Mutating a nanobody against a salmonid pyrin domain

The target was a pyrin domain-containing protein from Salmoninae, possibly just one domain of it: MIIVVFHCLDVSRSYNAWIGILRRLLATLEELVTDELKMFQWFLNQNVLEGFSSIPSSRLENADRQDTVDKMVETYGPEGAVKISLEILRKMDQNNLAENLIICP

The starting binder was this nanobody, numbered sequentially like the target: QVQLQESGGGLVQAGGSLRLSCATSTHISRSIVMAWFRQAPGKEREFVAVLIGGPDNTDYANSVKNRFTISRDNAKNTVYLQMNSLKPEDTAVYYCAALSLRDLIRGNIDYYNWGQGTQVTVSS

The two are predicted to dock like this:
């Protein structure tokens, strides 16, 4: 499982692969209901995720799912946005969504 | 919409270097995808390089990888394409393009400012 995830991310550094991954990330966040989106955003604000700087609450205020993806890509880049999203989804016990995000077509 | 103006093209000998500039009309947010494309006579425009988010989030066409570098200087509202080890096959009109991250994710891929471009000619 973990080896497949790293391999997919490594192979998908091309421009077209970035587009596909980011579209999957947005679709994944659109599966979250409002309270779940706020929990996801709360984790982004926390300085407890190893290797990732936090996103201040003011940058996420009233952010929708698209805004949230935008802020993650601005902060972490496209690959980092996916990696931190996987960590957060697992912390939220959203394992089905995390699994769908990492599956290579 | 961001307005883009390319410059810095010219005639250069094979093996030489050239730096293209793309001036933008407004500050370039890190949520803006910046890219370079090129078009040789009789061919379609082809992807050259892209920068998304931070400075290390770049990708390149295989034909230019390790020879070309895309970068930006936010203080000057300018994106650069540093071209090293130039080959005659790199001869083309080079276009700068911008696309918001929001539009890219939503499937709207209309790049802006495909105007005149800047001619790069590499002689043998």
């Amino acid at each position: 499982m973990i080896i497949v995830v790293f391999h997919c991310l490594d192979v998908s550094r091309s421009y077209n692969a970035w587009i596909g991954i980011l579209r999957r990330l947005l679709a994944t966040l659109e599966e979250l209901v409002t309270d779940e989106l706020k929990m996801f955003q709360w984790f982004l604000n926390q300085n407890v995720l190893e290797g990732f700087s936090s996103i201040p609450s003011s940058r996420l205020e009233n952010a929708d799912r698209q805004d949230t993806v935008d802020k993650m890509v601005e902060t972490y880049g496209p690959e980092g946005a996916v990696k931190i999203s996987l960590e957060i989804l697992r912390k939220m016990d959203q394992n089905n969504l995390a699994e769908n995000l990492i599956i290579c077509p | 919409q961001v307005q883009l103006q390319e410059s810095g093209g010219g005639l250069v000998q094979a093996g030489g270097s050239l730096r293209l500039s793309c001036a933008t009309s407004t500050h370039i947010s890190r949520s803006i995808v910046m890219a370079w494309f090129r078009q040789a006579p009789g061919k379609e425009r082809e992807f050259v390089a892209v920068l998304i988010g931070g400075p290390d989030n770049t990708d390149y066409a295989n034909s230019v990888k390790n020879r070309f570098t895309i970068s930006r200087d936010n203080a000057k509202n300018t994106v650069y394409l540093q071209m090293n080890s130039l080959k005659p096959e790199d001869t083309a009109v080079y276009y700068c393009a911008a696309l918001s991250l929001r539009d890219l994710i939503r499937g709207n891929i209309d790049y802006y400012n495909w105007g005149q471009g800047t001619q790069v000619t590499v002689s043998s």

All structures and binding outcomes here were computed rather than measured.

The first mutant combined L101Y and Y111E in the binder's CDR3. With the starting design as the baseline, the pair lowered predicted affinity. L101 had rested against the target's helical residues D70 and V73, while Y111 had no consistent contact. The mutant could not be placed reliably on the target. Tyrosine may have been too bulky for the leucine's spot, but the new charge at 111 could also have mattered.

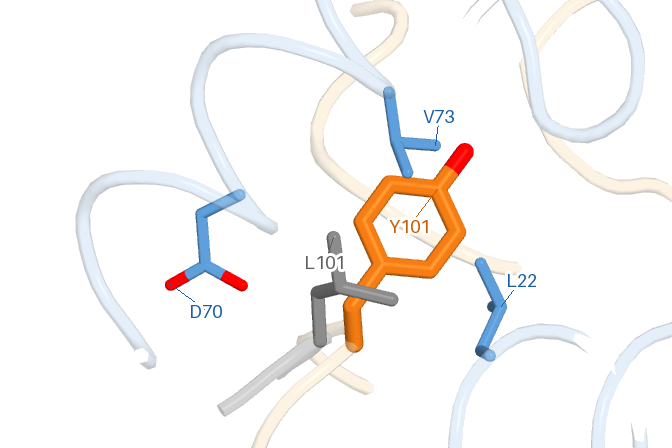
L101Y beside the target's L22, D70 and V73, with the old side chain gray, the new one orange and target residues blue. Throughout, dashed lines are the polar contacts of just the one model drawn; only those that persist from model to model count as bonds in the text.

Next came R30F and S31I in CDR1. According to the prediction, this mutant bound worse than the running best. Both original residues had leaned on the target's E74, and no dependable binding mode emerged without them. Two greasy side chains were plausibly poor company for a charged glutamate.

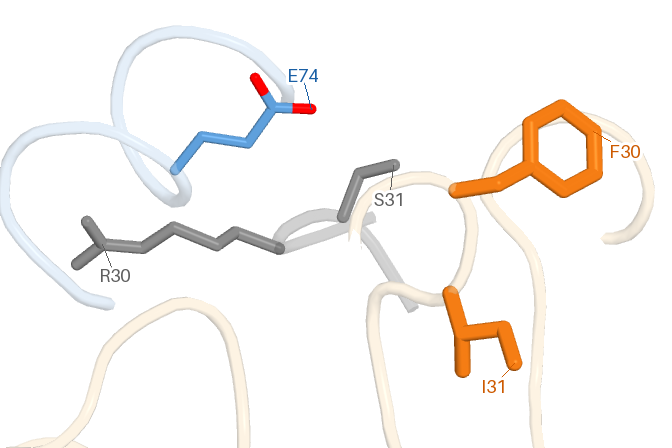
R30F and S31I near the target's E74, with the mutant overlaid on the earlier pose.

The binder bearing V50F, N57L, R102W and I105L was expected to stick less well than the running best. In CDR2, V50 had touched the target's Y15 and N57 its P78. In CDR3, R102 had lain against the target's Q66 and formed a salt bridge with D67, while I105 met L22, R23 and L26. Tryptophan cannot keep that salt bridge, but the modelled complex was too uncertain to single out any mutation.

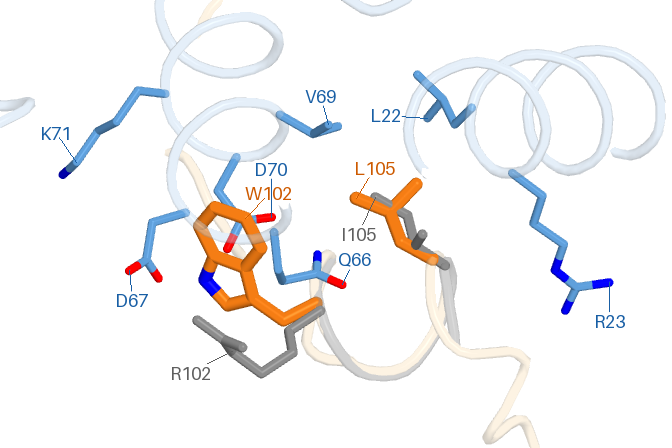
R102W and I105L overlaid on the earlier pose, near target residues including L22, R23, Q66 and D67.

So here was the deal with L101F plus L104R, both in CDR3: predicted binding got worse. L101 had sat on the target's D70 and V73, and L104 on its I19. The mutant found no convincing position. A bigger ring at 101 or a charge beside the hydrophobic I19 could each have been responsible.

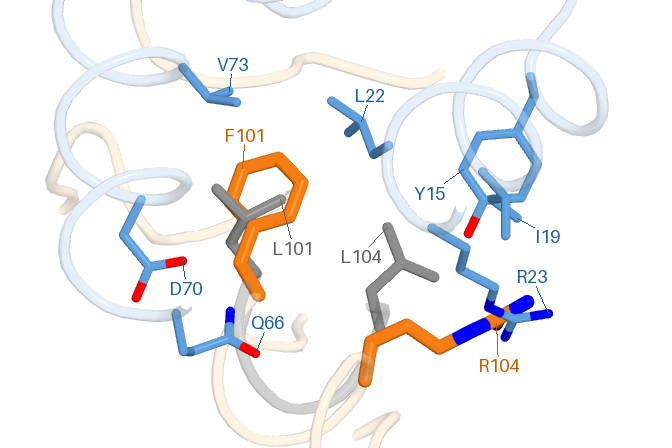
L101F and L104R overlaid on the earlier pose, near target residues including I19, D70 and V73.

Taken together, D59P, L101Q, L104I and Y111F gave a mutant predicted to bind less tightly than the running best. D59, in CDR2, had touched the target's S14 and hydrogen-bonded to the backbone of Y15. Proline has no side chain able to make that bond, and glutamine at 101 offered a more polar surface to the target's V73. With no trustworthy complex to inspect, these remained guesses.

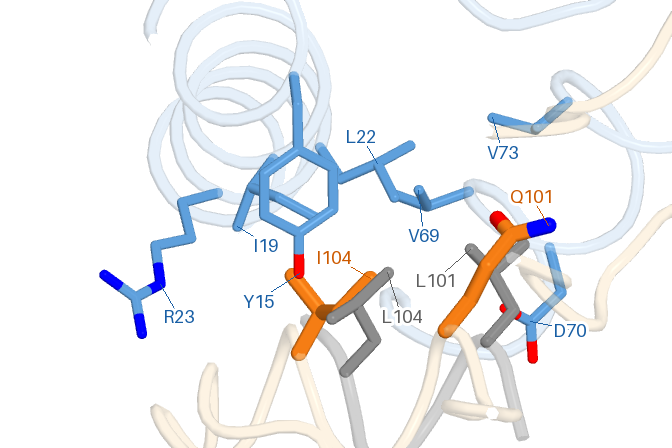
L101Q and L104I among target residues including I19, L22, D70 and V73.

With S29D in CDR1, modelled binding paralleled the running best. The serine had only grazed the target's E74, and the aspartate made no lasting contact. Elsewhere, the binder's V50 picked up the target's W18, and D59 lost its hydrogen bond to the target's Y15. Position 29 seemed too peripheral to matter much. None of the mutations so far was kept.

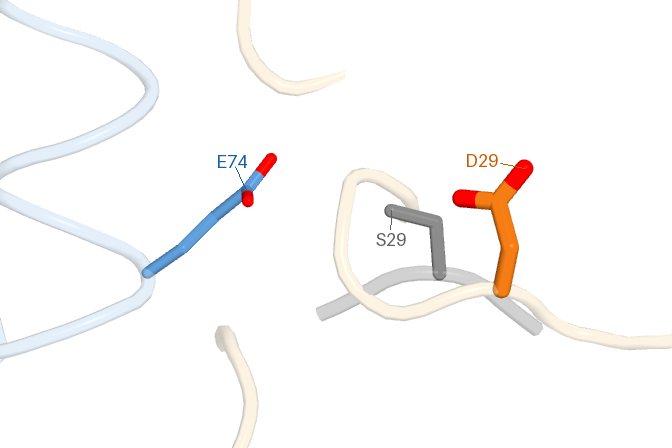
S29D near the target's E74.

Pairing I52L in CDR2 with R102V in CDR3 lowered computed affinity from the baseline. I52 had nestled among the target's W18, V73 and P78, and R102 had paired with its D67. The mutant's placement was unreliable. Losing the salt bridge was a reasonable suspect, though leucine's different branching might also have fitted poorly.

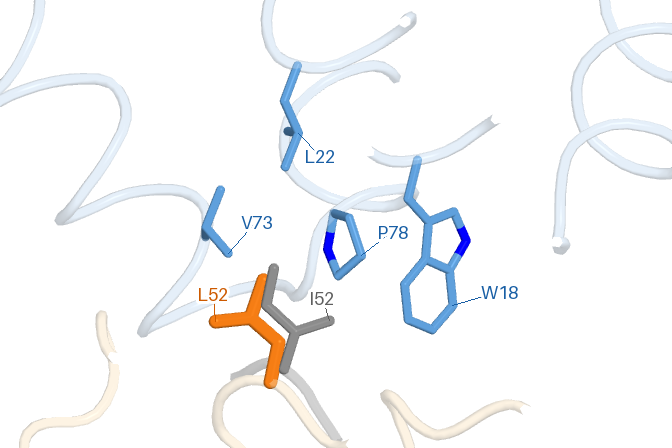
I52L overlaid on the earlier pose beside the target's W18, L22, V73 and P78.

The next mutant carried G54T in CDR2 and L104Y in CDR3, and the prediction had it binding better than the running best. Where leucine had touched only the target's I19, tyrosine also reached L22 and hydrogen-bonded to N16. G54 had made no regular contact, and threonine merely brushed the target's E74. The ring's wider reach looked the likelier explanation, although the mutations were not separated.

Both were carried forward. Along with them, the binder's V50 moved from the target's Y15 to W18, its D59 let go of S14 and Y15, and its R30 ended up near the target's R59, another positive charge.

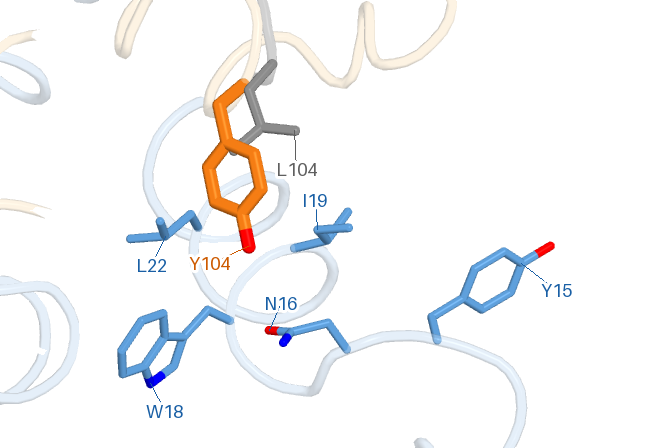
L104Y beside the target's Y15, N16, W18, I19 and L22.

The binder bearing R30N in CDR1 was predicted to stick better than the running best. Arginine had touched the target's E74 but also sat close to its R59, whereas asparagine made no stable contact. Relief of that repulsion may have helped. The whole binder also shifted, bringing its I32 onto the target's D70 and E74 and its A35 onto Y15, while V50 and D59 left the target's W18. R30N was kept.

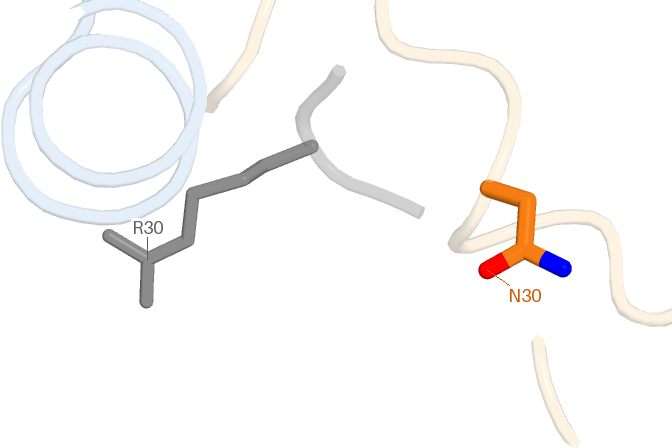
R30N, with the old binder overlaid on the new pose and no target residue close enough to draw.

Here was the deal with S29D, I52V, N57G and I109L together: the mutant bound better in the prediction. In CDR2, the smaller V52 kept isoleucine's contacts with the target's W18 and P78, and G57 only skimmed those residues, where asparagine had rested on P78. In CDR3, L109 settled against the target's Y15 and I19, where isoleucine had scarcely reached Y15. D29 stayed out of contact.

The binder shifted again, giving up the recent I32 and A35 contacts. Its N30 now hydrogen-bonded to the backbone of the target's E74, and its T54 to the backbone of G77. Trimming CDR2 may have allowed a better seating, but no single mutation could take the credit. All four joined the running best.

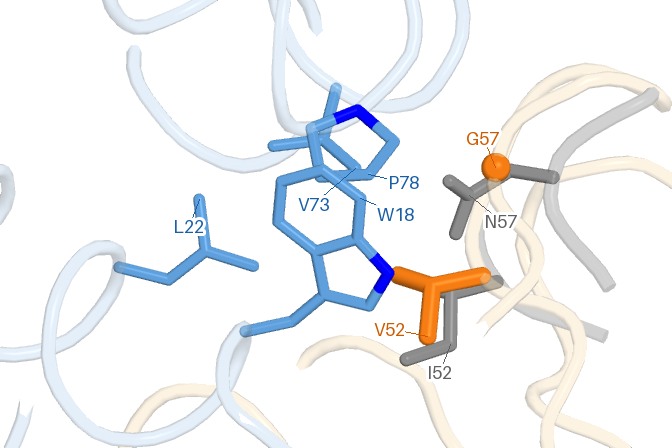
I52V and N57G beside the target's W18, L22, V73 and P78.

Taken alone, L101F was predicted to bind far less tightly than the running best. The leucine had been lying against the target's D70, V73 and E74, and with phenylalanine no credible complex formed. This time the mutation was isolated, and since both residues are hydrophobic, size or shape was the likely problem. That also fitted the earlier mutants with rings at 101.

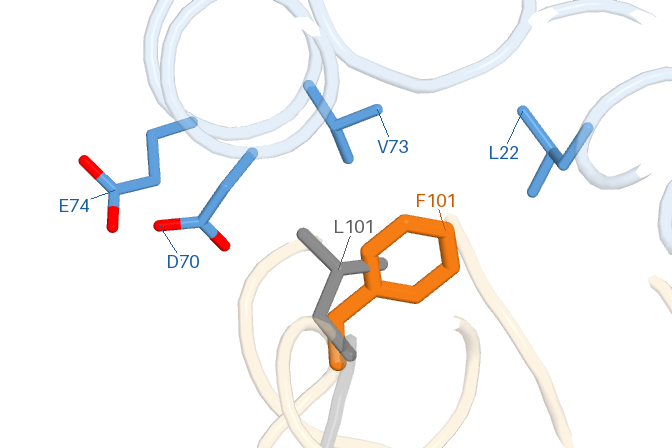
L101F beside the target's L22, D70, V73 and E74.

The Y104F mutant's computed binding was on a par with the running best. Tyrosine and phenylalanine both lay against the target's W18, I19 and L22. The tyrosine's earlier hydrogen bond to the target's N16 was already absent, so the ring appeared to be doing the work. The running best kept its tyrosine.

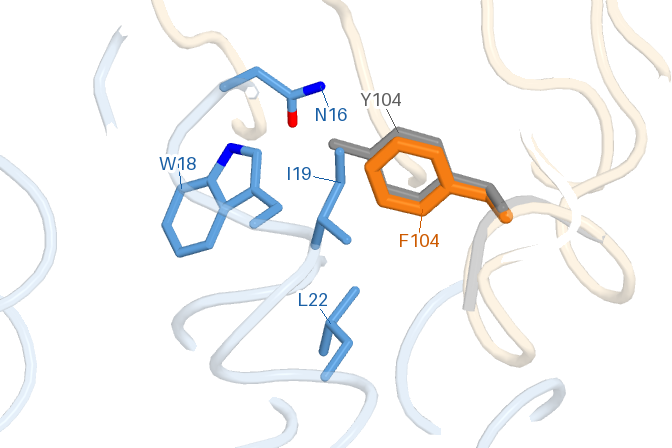
Y104F beside the target's N16, W18, I19 and L22.

Against the same baseline, S31N, V50A, G53D and L109V sharply lowered predicted affinity. The binder's S31 had touched the target's E74, and its L109 had covered Y15 and I19. V50 and G53 had been just within reach of the target's W18 and V73, respectively. The mutant had no well-defined placement. Shrinking two hydrophobic side chains could have loosened the fit, as could putting a charge beside the target's V73.

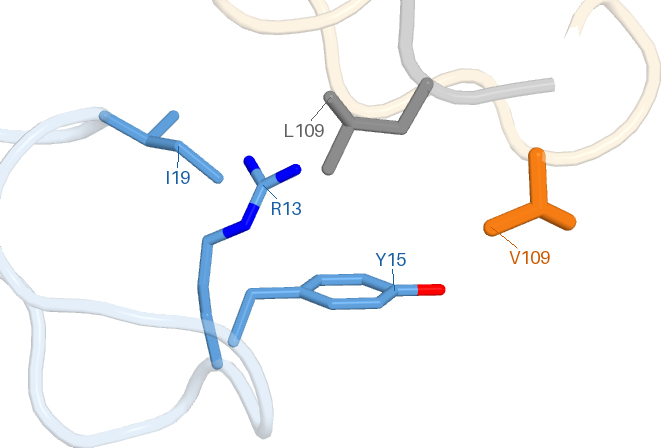
L109V overlaid on the earlier pose near the target's R13, Y15 and I19.

According to the prediction, D59A with Y104F bound better than the running best. The binder's D59 had made only glancing contact with the target's N16, A17 and W18, but alanine tucked against R13, S14 and W18. F104 kept the tyrosine's partners and added the target's Y15. The backbones of the binder's D56 and T58 hydrogen-bonded to the target's R13, and V50 regained Y15, although T54 lost its bond to G77.

Since Y104F alone had been neutral on this same design, the gain pointed to D59A, by itself or in concert with the phenylalanine. A small, uncharged side chain probably let CDR2 draw closer to the target's R13–S14 loop. Both mutations were carried forward.

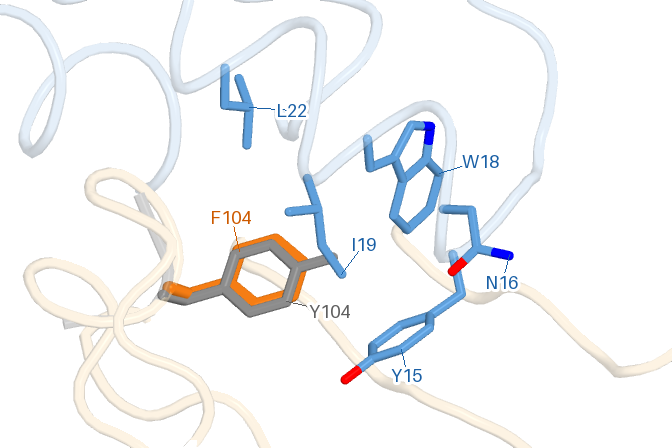
Y104F in the D59A and Y104F mutant, beside the target's Y15, N16, W18, I19 and L22.

The binder bearing V52M and G53Y in CDR2 was expected to stick much less well than the running best. Methionine kept valine's contacts with the target's W18 and P78, but tyrosine found no regular partner where glycine had brushed V73. The binder's T54 slid from the target's Y76 to E74, T58 lost its bond to R13, and L101 came off D70. A new salt bridge between the binder's R106 and the target's D70 did not compensate. The added bulk may have pushed the loop out of place.

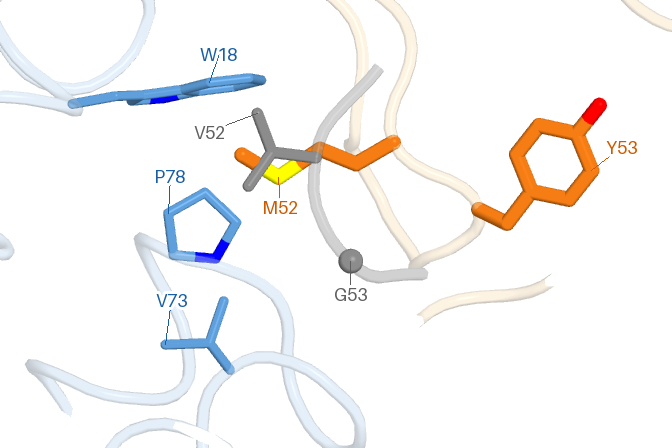
V52M and G53Y near the target's W18, V73 and P78.

With G53F and R102K, the deal was this: predicted binding was far worse. The binder's R102 had lain along the target's Q66 and formed salt bridges with both D67 and D70. Lysine keeps the charge but lacks arginine's broad, forked tip, and phenylalanine put a ring where G53 had just cleared the target's V73. The complex was too uncertain to tell which mattered more.

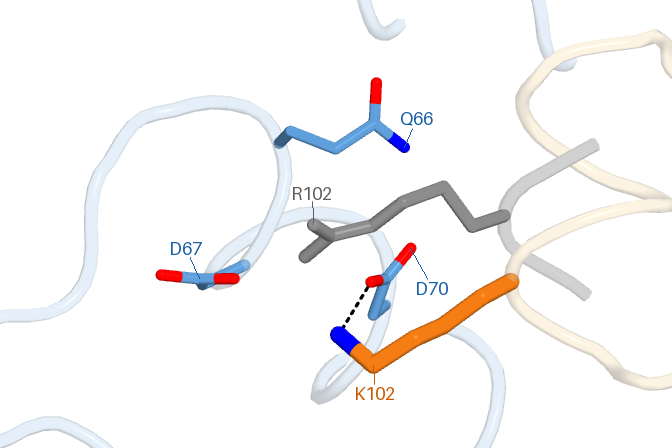
R102K beside the target's Q66, D67 and D70.

Taken as a pair, G53S and R106G were predicted to bind less tightly than the running best. Serine made fuller contact with the target's V73 than glycine had, but the binder's neighboring T54 lost the target's Y76. In CDR3, R106 had touched and hydrogen-bonded to the target's Q66, whereas glycine hardly reached R23. Losing that arginine could explain the result, as could a disturbed CDR2.

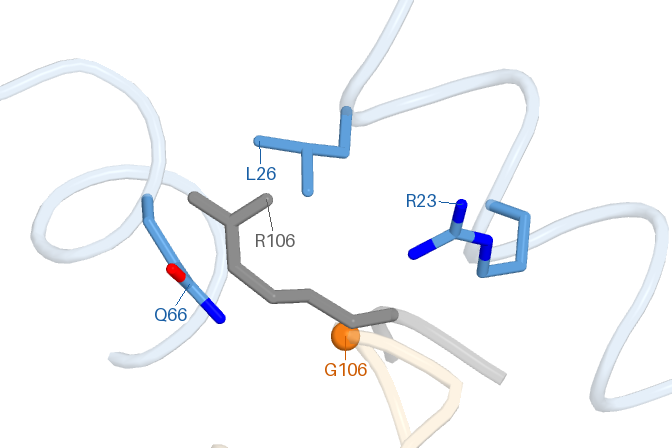
R106G near the target's R23, L26 and Q66.

The mutant with D56Y and F104L underperformed the running best by a wide margin in modelled binding. Leucine held on to the target's W18 and I19 but missed Y15 and L22, which the ring had covered. In CDR2, Y56 lacked the aspartate's backbone bond to the target's R13. The binder's T58 lost R13 too, A59 lost S14 and T54 lost Y76, though V52 gained V73. Both loops gave up contacts, so either mutation could have contributed.

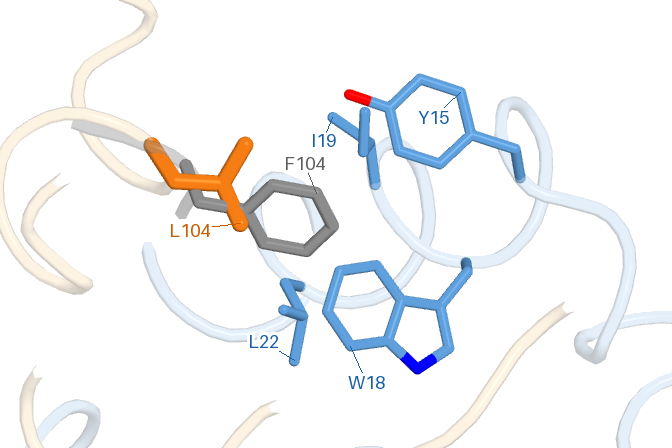
F104L beside the target's Y15, W18, I19 and L22.

With the running best as the baseline, N30Y and R106Y greatly lowered predicted affinity. The binder's N30 had hydrogen-bonded to the backbone of the target's E74, which tyrosine only grazed. Y106 preserved the arginine's bond to the target's Q66 and added L26, while the binder's I105 lost L26 and its L109 gained Y15. The lost bond at 30 or the lost charge at 106 may have hurt, but the contacts did not fully explain so large a drop.

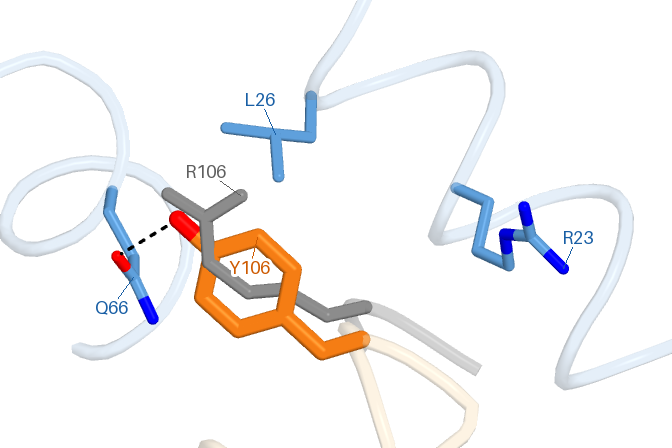
R106Y beside the target's R23, L26 and Q66.

The best design overall was the one reached with D59A and Y104F. It differed from the start by S29D, R30N, I52V, G54T, N57G, D59A, L104F and I109L, and was predicted to bind far better, with a confidently modelled interface.

Its sequence was: QVQLQESGGGLVQAGGSLRLSCATSTHIDNSIVMAWFRQAPGKEREFVAVLVGTPDGTAYANSVKNRFTISRDNAKNTVYLQMNSLKPEDTAVYYCAALSLRDFIRGNLDYYNWGQGTQVTVSS

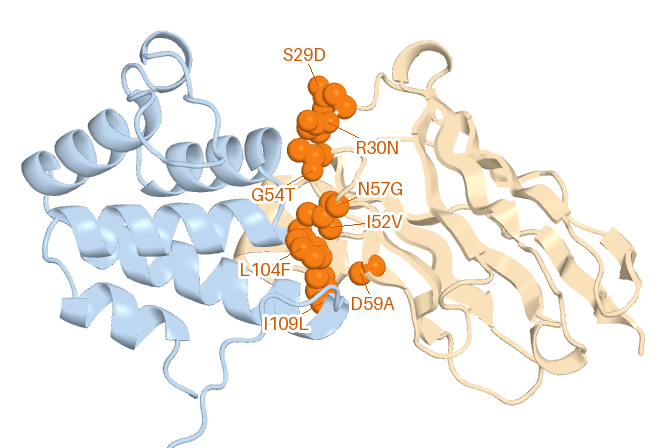
The final complex, with the target pale blue, the binder pale orange and side chains that differ from the start shown as orange spheres.

The predictions favored a binder that covered the target's hydrophobic helical patch of Y15, W18, I19 and L22. An aromatic ring at binder position 104 suited it, with phenylalanine and tyrosine about equal. Around that ring, the binder's F47 and V50 met the target's Y15, V52 met W18 and P78, L109 met I19, and I105 spanned L22, L26, V69 and D70. Position 101, against the target's D70, V73 and E74, did best as leucine.

At the polar edges, the predictions favored arginine at binder position 102 for the target's D67 and D70, arginine at 106 for Q66, and a neutral asparagine at 30 for the backbone of E74. CDR2 did best with compact residues: G53 beside the target's V73, T54 on Y76 and G77, and A59 by R13 and S14, with the binder's backbone at 56 and 58 bonding to R13.

The clearest thing to avoid was a ring at binder position 101, followed by a positive charge at 30 that could approach the target's R59. Every mutant that replaced the binder's G53, R102 or R106 was also predicted to bind worse, though each carried other mutations, so those warnings were less certain.